The chemical problem at this site was how to hold a surface that mixed small apolar patches, exposed backbone groups and charged side chains. A binder had to cover the greasy parts without leaving the polar groups beside them short of partners. The target was a bacterial SCP orthologue domain-containing protein from Bifidobacterium aquikefiri, possibly just one domain of it, and the binder was a nanobody.

Target sequence: MQQWAEGARRMLPAQAGEEERSRFVSPDLPRAVWAMSVRYSLYLLQLRAPGPGVEVRVAPWGAVKILDGPASDPHNLTPPDVIELEPDVWLRLACGITTWSEEKQAGHISAIGERDDLSRLLPLV

Starting nanobody: QVQLVESGGGLVQAEGSLRLSCLVSGDVDRLNLVGWYRQAPGKQREFVARINLFDITLYADSVRGRFTISKDNSKKTLYLQMGSLQPEDTAVYYCRLTFGGDYWGQGTQVTVSS

Computed backbone of the complex, before any changes:
Amino acid sequence: MQQWAEGARRMLPAQAGEEERSRFVSPDLPRAVWAMSVRYSLYLLQLRAPGPGVEVRVAPWGAVKILDGPASDPHNLTPPDVIELEPDVWLRLACGITTWSEEKQAGHISAIGERDDLSRLLPLV
Amino acid sequence: QVQLVESGGGLVQAEGSLRLSCLVSGDVDRLNLVGWYRQAPGKQREFVARINLFDITLYADSVRGRFTISKDNSKKTLYLQMGSLQPEDTAVYYCRLTFGGDYWGQGTQVTVSS
């Protein structure tokens, strides 16, 4: 995750504010750096808020279940609570480069269910 | 048990400078998710600046270009270098650490006279 953070830092000025967050930085880095960073940050999220309630997907590198609540159950027709994010969206949020509301307003967050706001769990680092 | 103690506040003329310090004591290995907030009289507490584990820094637009956040992990100390101070920067400044809990300092008063 450090290599991803360094790549993102190079794209930000030393005095980054709200204008720089609206650039939604996405550094050009090796696939291995993206994969390890996504997996590590999803692990941190699960440690902070364990439970089967909400699935957070960051394709293609990972998914975790978090928060308390009922798991999805196809026998009872209980739909899953799902949040789906692109890897750069997720890693900006995890590092606190952007806020949840900024990414949502930009249309970067796909969420189904009542638990569709992770802002209270972010950033992770 | 974690404690945060701010220092370096005071009275300064407009366009002046101050450097705030925040000493973090207790069971803290590294400074992560540390930042500065401020509260002016009659206003809500607002974000000023923060620095994460990987030295990514972010600033409120009202202070960017004038304030610089930094940290020294060996001294467990968070800093805020404040330049080009204006009367609207007058507030109580708080340091905050949110890793492993949510901890606040007692605050230090900064007063900027015109």

All structures and binding outcomes here were computed, not measured. Numbering runs sequentially along each chain, not by an antibody scheme.

The starting nanobody relied mainly on CDR2, with CDR1 touching the target's C-terminal tail. Each variant was built on the best design so far, the incumbent, and compared with it.

Engineered into the starting design, Asn52→Met and Tyr59→Asp, both in CDR2, were predicted to loosen binding greatly. Asn52 had hydrogen-bonded to the backbone of target Cys95, which methionine's side chain cannot do. Tyr59 had rested on target Gln15 and made a backbone bond to Ala16. The variant had no reliable pose, so its new contacts were unknown.

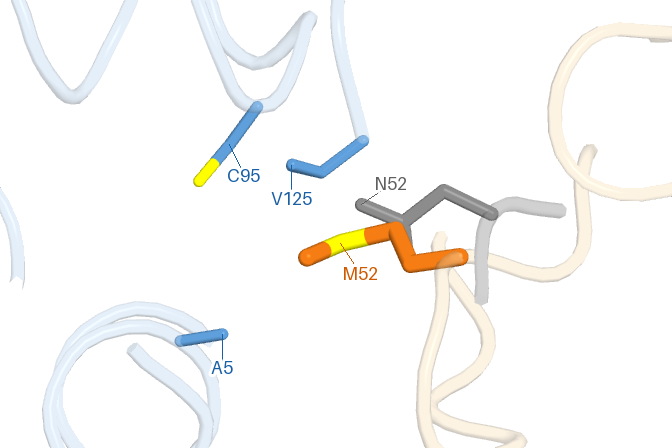
Asn52→Met near target Ala5, Cys95 and Val125, with the old side chain gray, the new one orange and target residues blue. In every panel, a dashed line is a polar contact in that particular model; only those that persist from model to model count as bonds in the text.

Predicted binding after Asn52→Ile and Phe54→Leu deteriorated sharply, and the complex could not be placed with confidence. Isoleucine also lacked the amide that bonded to target Cys95, while leucine removed the CDR2 ring lying across target Met1, Gln2, Ala5 and Val125. Either loss could have been responsible.

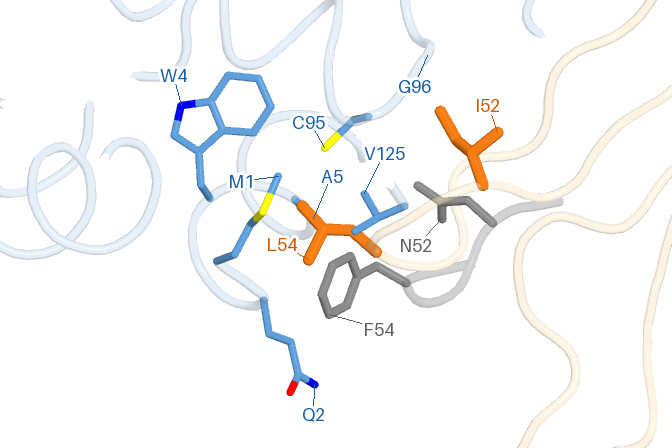
Phe54→Leu and Asn52→Ile laid onto the earlier pose, near target Met1, Ala5, Cys95 and Val125.

The variant with Phe54→Tyr and, in CDR3, Thr98→Gln was modelled as a far stronger binder, and it became the incumbent. Tyr54 kept target Gln2, Ala5 and Val125, exchanging Met1 for Cys95. Gln98 brushed target Leu122 and Pro123, where threonine had made no steady contact. The pose shifted too: binder Arg30 reached target Val125, and binder Asn32 met Pro123 and bonded to the Val125 backbone. A better fit around the tail plausibly helped, though neither change could be credited alone.

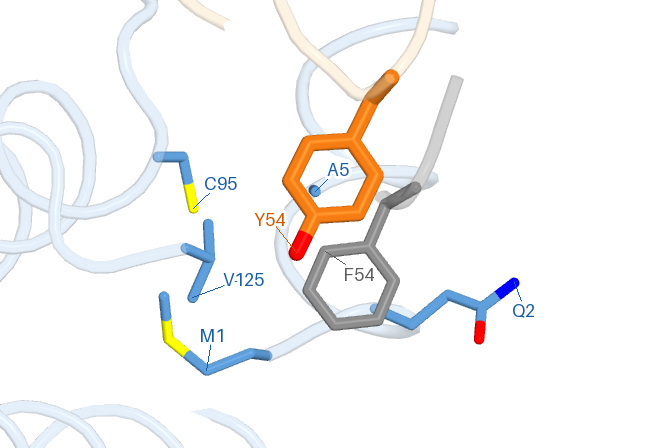
Phe54→Tyr among target Met1, Gln2, Ala5, Cys95 and Val125.

For Leu33→Tyr in CDR1 with Ile56→Glu in CDR2, the computed result was a large decrease in binding, with no dependable pose. Leu33 had sat against target Gly96 and Pro123, where tyrosine may have been too bulky. Ile56 had touched target Arg9 and Ile97. Glutamate might have paired with that arginine, but it also put a charge beside an apolar side chain.

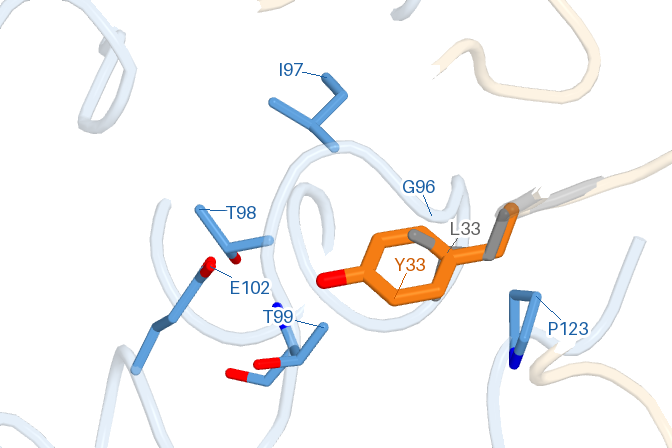
Leu33→Tyr laid onto the earlier pose, near target Gly96, Ile97 and Pro123.

Asn52→Met with Tyr54→Arg left the predicted hold on the target much looser and the binding mode unresolved. The variant gave up both the amide bonded to target Cys95 and the neighbouring ring. A flexible, charged arginine was probably a poor cover for target Ala5 and Val125.

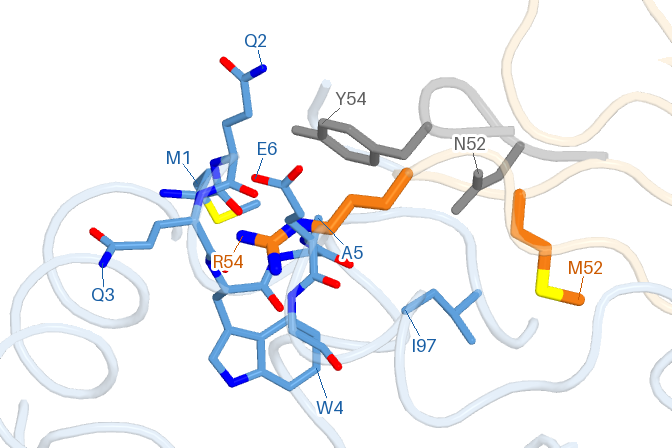
Tyr54→Arg and Asn52→Met laid onto the earlier pose, near target Met1, Gln2, Ala5 and Ile97.

Introduced together in CDR2, Arg50→His and Leu53→Ser greatly weakened modelled binding. In the incumbent, Arg50 formed a salt bridge with target Glu102 and a hydrogen bond to the Ile97 backbone, despite the like charge of target Arg23 nearby. The variant adopted a different pose, in which His50 bonded to the target's Gly96 backbone and touched Pro123, without the salt bridge. Ser53 still met target Val125, but with less apolar surface than leucine.

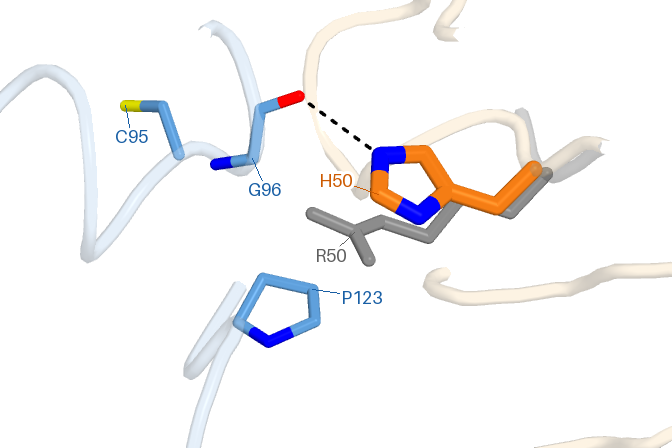
Arg50→His near target Cys95, Gly96 and Pro123, with the old binder laid onto the new pose.

With Arg30→Ile and Arg50→His, predicted binding fell steeply and no trustworthy pose emerged. Arg30, in CDR1, had leaned on target Val125, a contact that isoleucine seemed chemically suited to. Suspicion therefore fell more on histidine, which is short, mostly neutral and a poor partner for target Glu102.

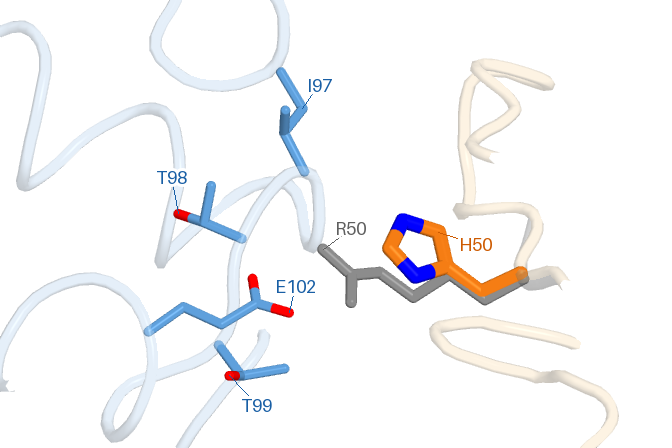
Arg50→His laid onto the earlier pose, near target Ile97, Thr98, Thr99 and Glu102.

Carrying Asn32→Arg in CDR1 and Leu53→Val, the next variant appeared stronger in the modelled complex and replaced the incumbent. Both new side chains touched target Val125, although position 32 lost its backbone hydrogen bond there and its contact with Pro123. Elsewhere, binder Phe99 gained target Arg48 and Leu124, and binder Ile56 gained Ala5. Binder Arg30, Phe47 and Asn52 lost contacts with target Val125, Glu18 and Gly96, respectively. The benefit may have come from this repacking more than from either new side chain directly.

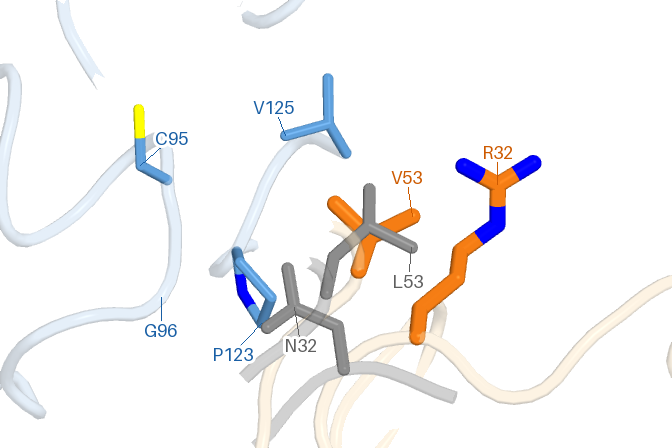
Asn32→Arg and Leu53→Val near target Cys95, Gly96, Pro123 and Val125.

The prediction for Arg50→His with Phe99→Met was a large drop in binding, without a credible pose. Besides removing the partner of target Glu102, this replaced the CDR3 ring that lay against target Arg48 and the tail from Pro123 to Val125. Methionine is apolar but lacks that rigid, flat face.

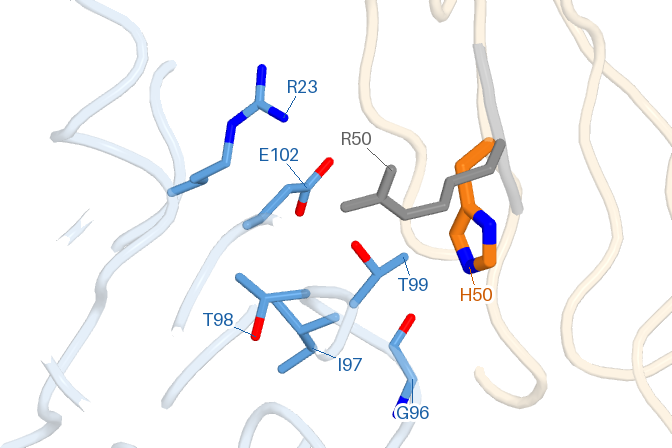
Arg50→His laid onto the earlier pose, near target Arg23, Ile97 and Glu102.

Val53→Trp and Gln98→Thr made the computed grip far weaker and left the pose uncertain. Tryptophan may have crowded target Val125, which valine had touched with much less bulk. Gln98 had only grazed target Thr99, Leu122 and Pro123, but it had arrived with an earlier gain, so its reversion could not be assumed harmless.

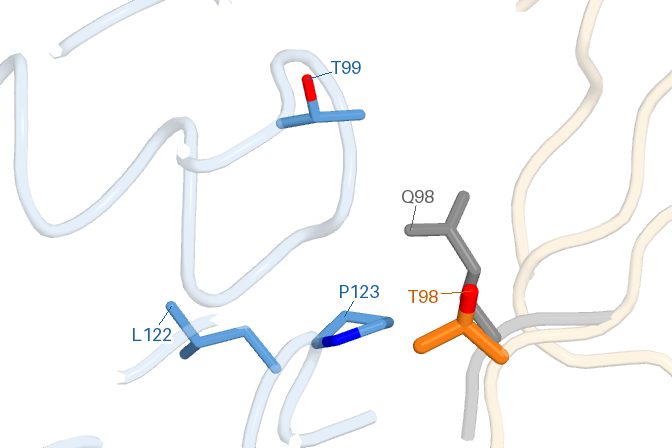
Gln98→Thr laid onto the earlier pose, near target Thr99, Leu122 and Pro123.

Built into the incumbent, Arg50→Ser and Tyr54→His were expected to loosen binding severely, and no convincing complex formed in the model. Serine could not replace the salt bridge to target Glu102. Histidine kept a ring, but a smaller, more polar one for the patch around target Met1, Ala5, Cys95 and Val125.

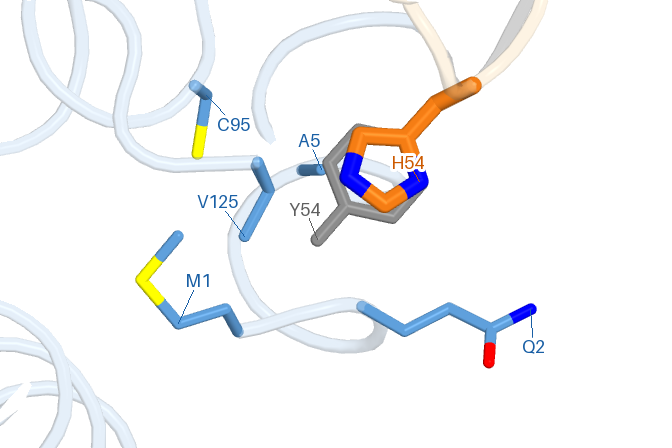
Tyr54→His laid onto the earlier pose, near target Met1, Gln2, Ala5, Cys95 and Val125.

Modelled binding after Asn52→Asp and Gly100→Leu worsened greatly, with no settled pose. Aspartate has nearly asparagine's shape but no side-chain hydrogen-bond donor, which would matter if the partner on target Cys95 was the backbone carbonyl. Gly100, in CDR3, had skimmed target Arg48, and leucine there could have added crowding or restricted the loop.

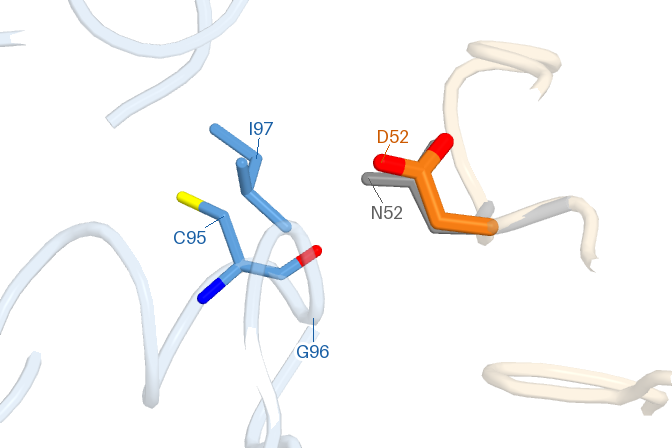
Asn52→Asp near target Cys95, Gly96 and Ile97.

The Arg50→Ser, Phe99→Met variant came out as a much weaker binder in the prediction, its orientation undetermined. Like histidine in the same pairing, serine left target Glu102 without its arginine while Arg48 and the tail lost their aromatic partner. Methionine was never tried with Arg50 intact, so its own cost remained unknown.

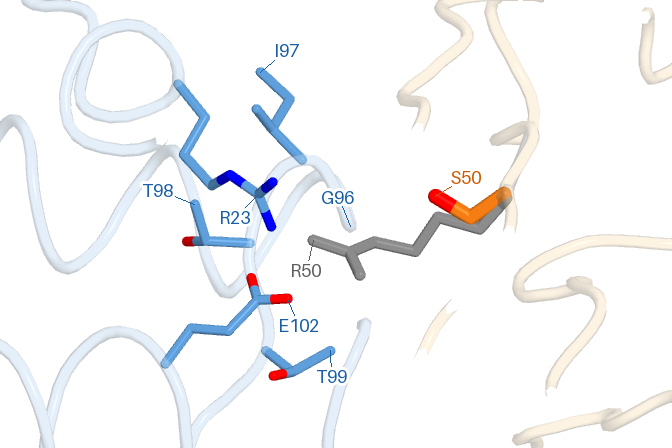
Arg50→Ser laid onto the earlier pose, near target Arg23, Ile97 and Glu102.

For Leu33→Tyr with Tyr54→His, the calculated effect was a steep decrease in binding, and no pose could be trusted. The pair added bulk against target Gly96 and Pro123 while shrinking the ring over Ala5 and Val125. Both changes had already appeared in weaker variants, but neither alone.

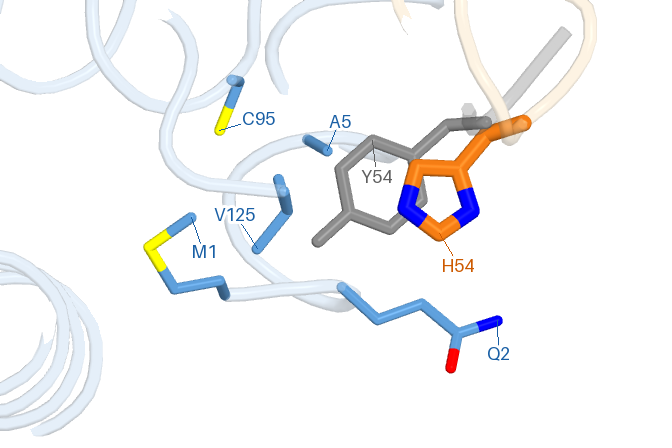
Tyr54→His laid onto the earlier pose, near target Gln2, Ala5, Cys95 and Val125.

Val53→Tyr and Tyr59→Phe left the predicted hold far looser, without a well-defined complex. Tyr59 had only just reached target Arg23 and lost merely a hydroxyl. A large ring beside target Val125 seemed the likelier problem, consistent with the tryptophan variant.

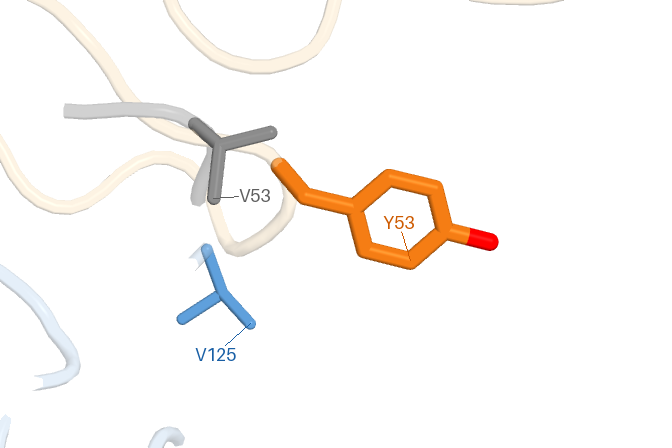
Val53→Tyr beside target Val125.

Placed in the incumbent, Arg50→Tyr and Tyr54→Ile sharply reduced computed binding and gave no reliable arrangement. Tyrosine offered length and a hydrogen-bond donor, but no positive charge for target Glu102. Isoleucine was apolar but, like leucine earlier, probably too compact to span the target patch from Gln2 to Val125.

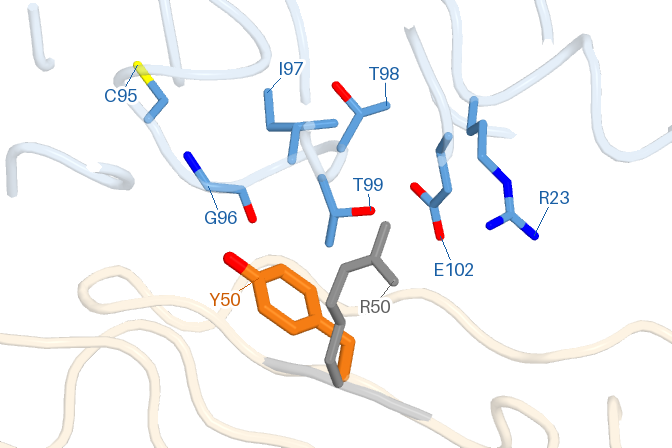
Arg50→Tyr laid onto the earlier pose, near target Arg23, Ile97 and Glu102.

Predicted binding after Leu33→Lys and Ile56→Glu declined heavily, and the pose was indeterminate. Both changes put charges where aliphatic side chains had been, against target Gly96 and Pro123 in one case and Ala5, Arg9 and Ile97 in the other. Stripping water from those charges would probably have been costly.

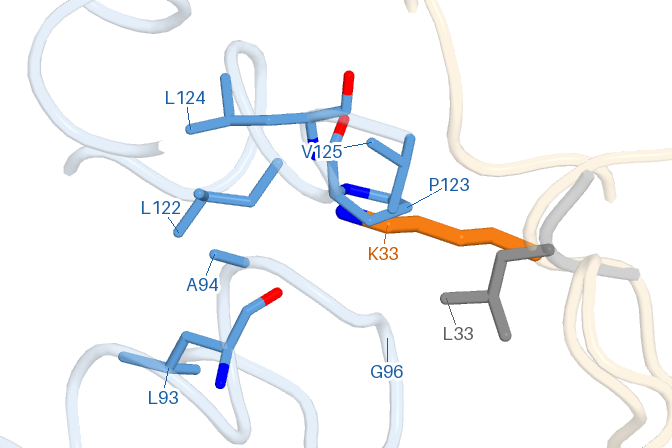
Leu33→Lys laid onto the earlier pose, near target Gly96, Pro123 and Val125.

The variant with Thr57→Ile and Leu58→Ile, both in CDR2, was modelled as a stronger binder and became the incumbent. Ile58 kept leucine's contact with target Arg23 and added Leu12, suggesting that its different branching suited this apolar spot. Position 57 made no steady target contact before or after, so any contribution from it was presumably indirect.

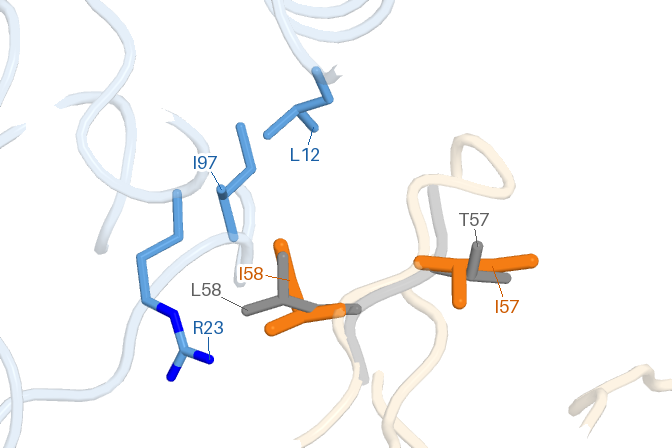
Leu58→Ile and Thr57→Ile near target Leu12, Arg23 and Ile97.

For Arg32→Asn with Ile57→Ala, the model gave a large decrease in binding. Asn32 still touched target Val125, and Ala57 grazed target Ala16, so the local contacts explained little. Elsewhere, binder Leu33 lost target Gly96 and binder Ile58 lost Leu12, while binder Arg50 moved away from the like charge of target Arg23. The changed residues may have helped to position their neighbours.

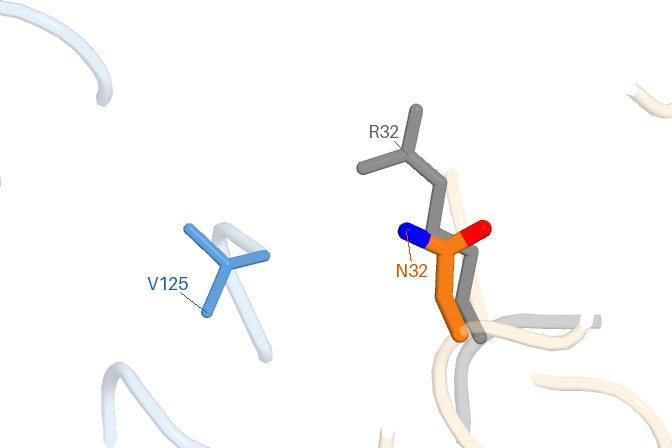
Arg32→Asn beside target Val125.

The best design overall carried Asn32→Arg, Leu53→Val, Phe54→Tyr, Thr57→Ile, Leu58→Ile and Thr98→Gln. It was predicted to bind far better than the start, with a confidently modelled interface.

Final nanobody: QVQLVESGGGLVQAEGSLRLSCLVSGDVDRLRLVGWYRQAPGKQREFVARINVYDIIIYADSVRGRFTISKDNSKKTLYLQMGSLQPEDTAVYYCRLQFGGDYWGQGTQVTVSS

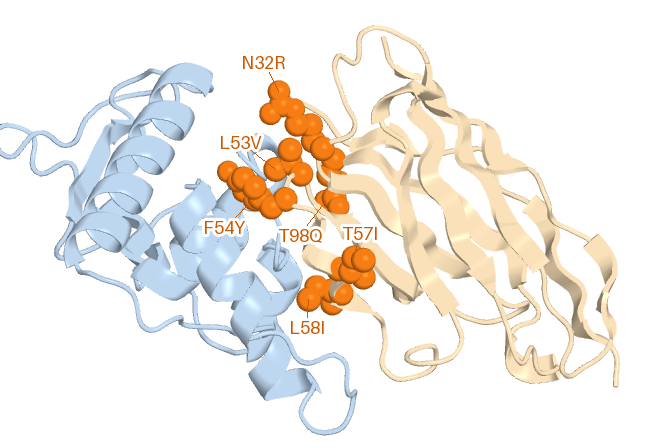
The whole final complex, with the target pale blue, the binder pale orange and side chains that differ from the start as orange spheres.

Because changes came in pairs, the lessons for single positions were inferences. The predictions favored two polar anchors on the binder: arginine at 50 for target Glu102 and the Ile97 backbone, and asparagine at 52 for the Cys95 backbone. Around them they favored tyrosine at 54 over target Gln2, Ala5, Cys95 and Val125, and phenylalanine at 99 against target Arg48 and the tail.

Aliphatic side chains suited the remaining pockets: binder Leu33 on target Gly96 and Pro123, Val53 on Val125, Ile56 on Ala5, Arg9 and Ile97, and Ile58 on Leu12 and Arg23. Binder Arg32, Ile57 and Gln98 were worth retaining, though their roles were less clear. The predictions argued against replacing either anchor, putting large rings at 33 or 53, placing charges at 33 or 56, and trading the ring at 54 for a smaller or charged side chain.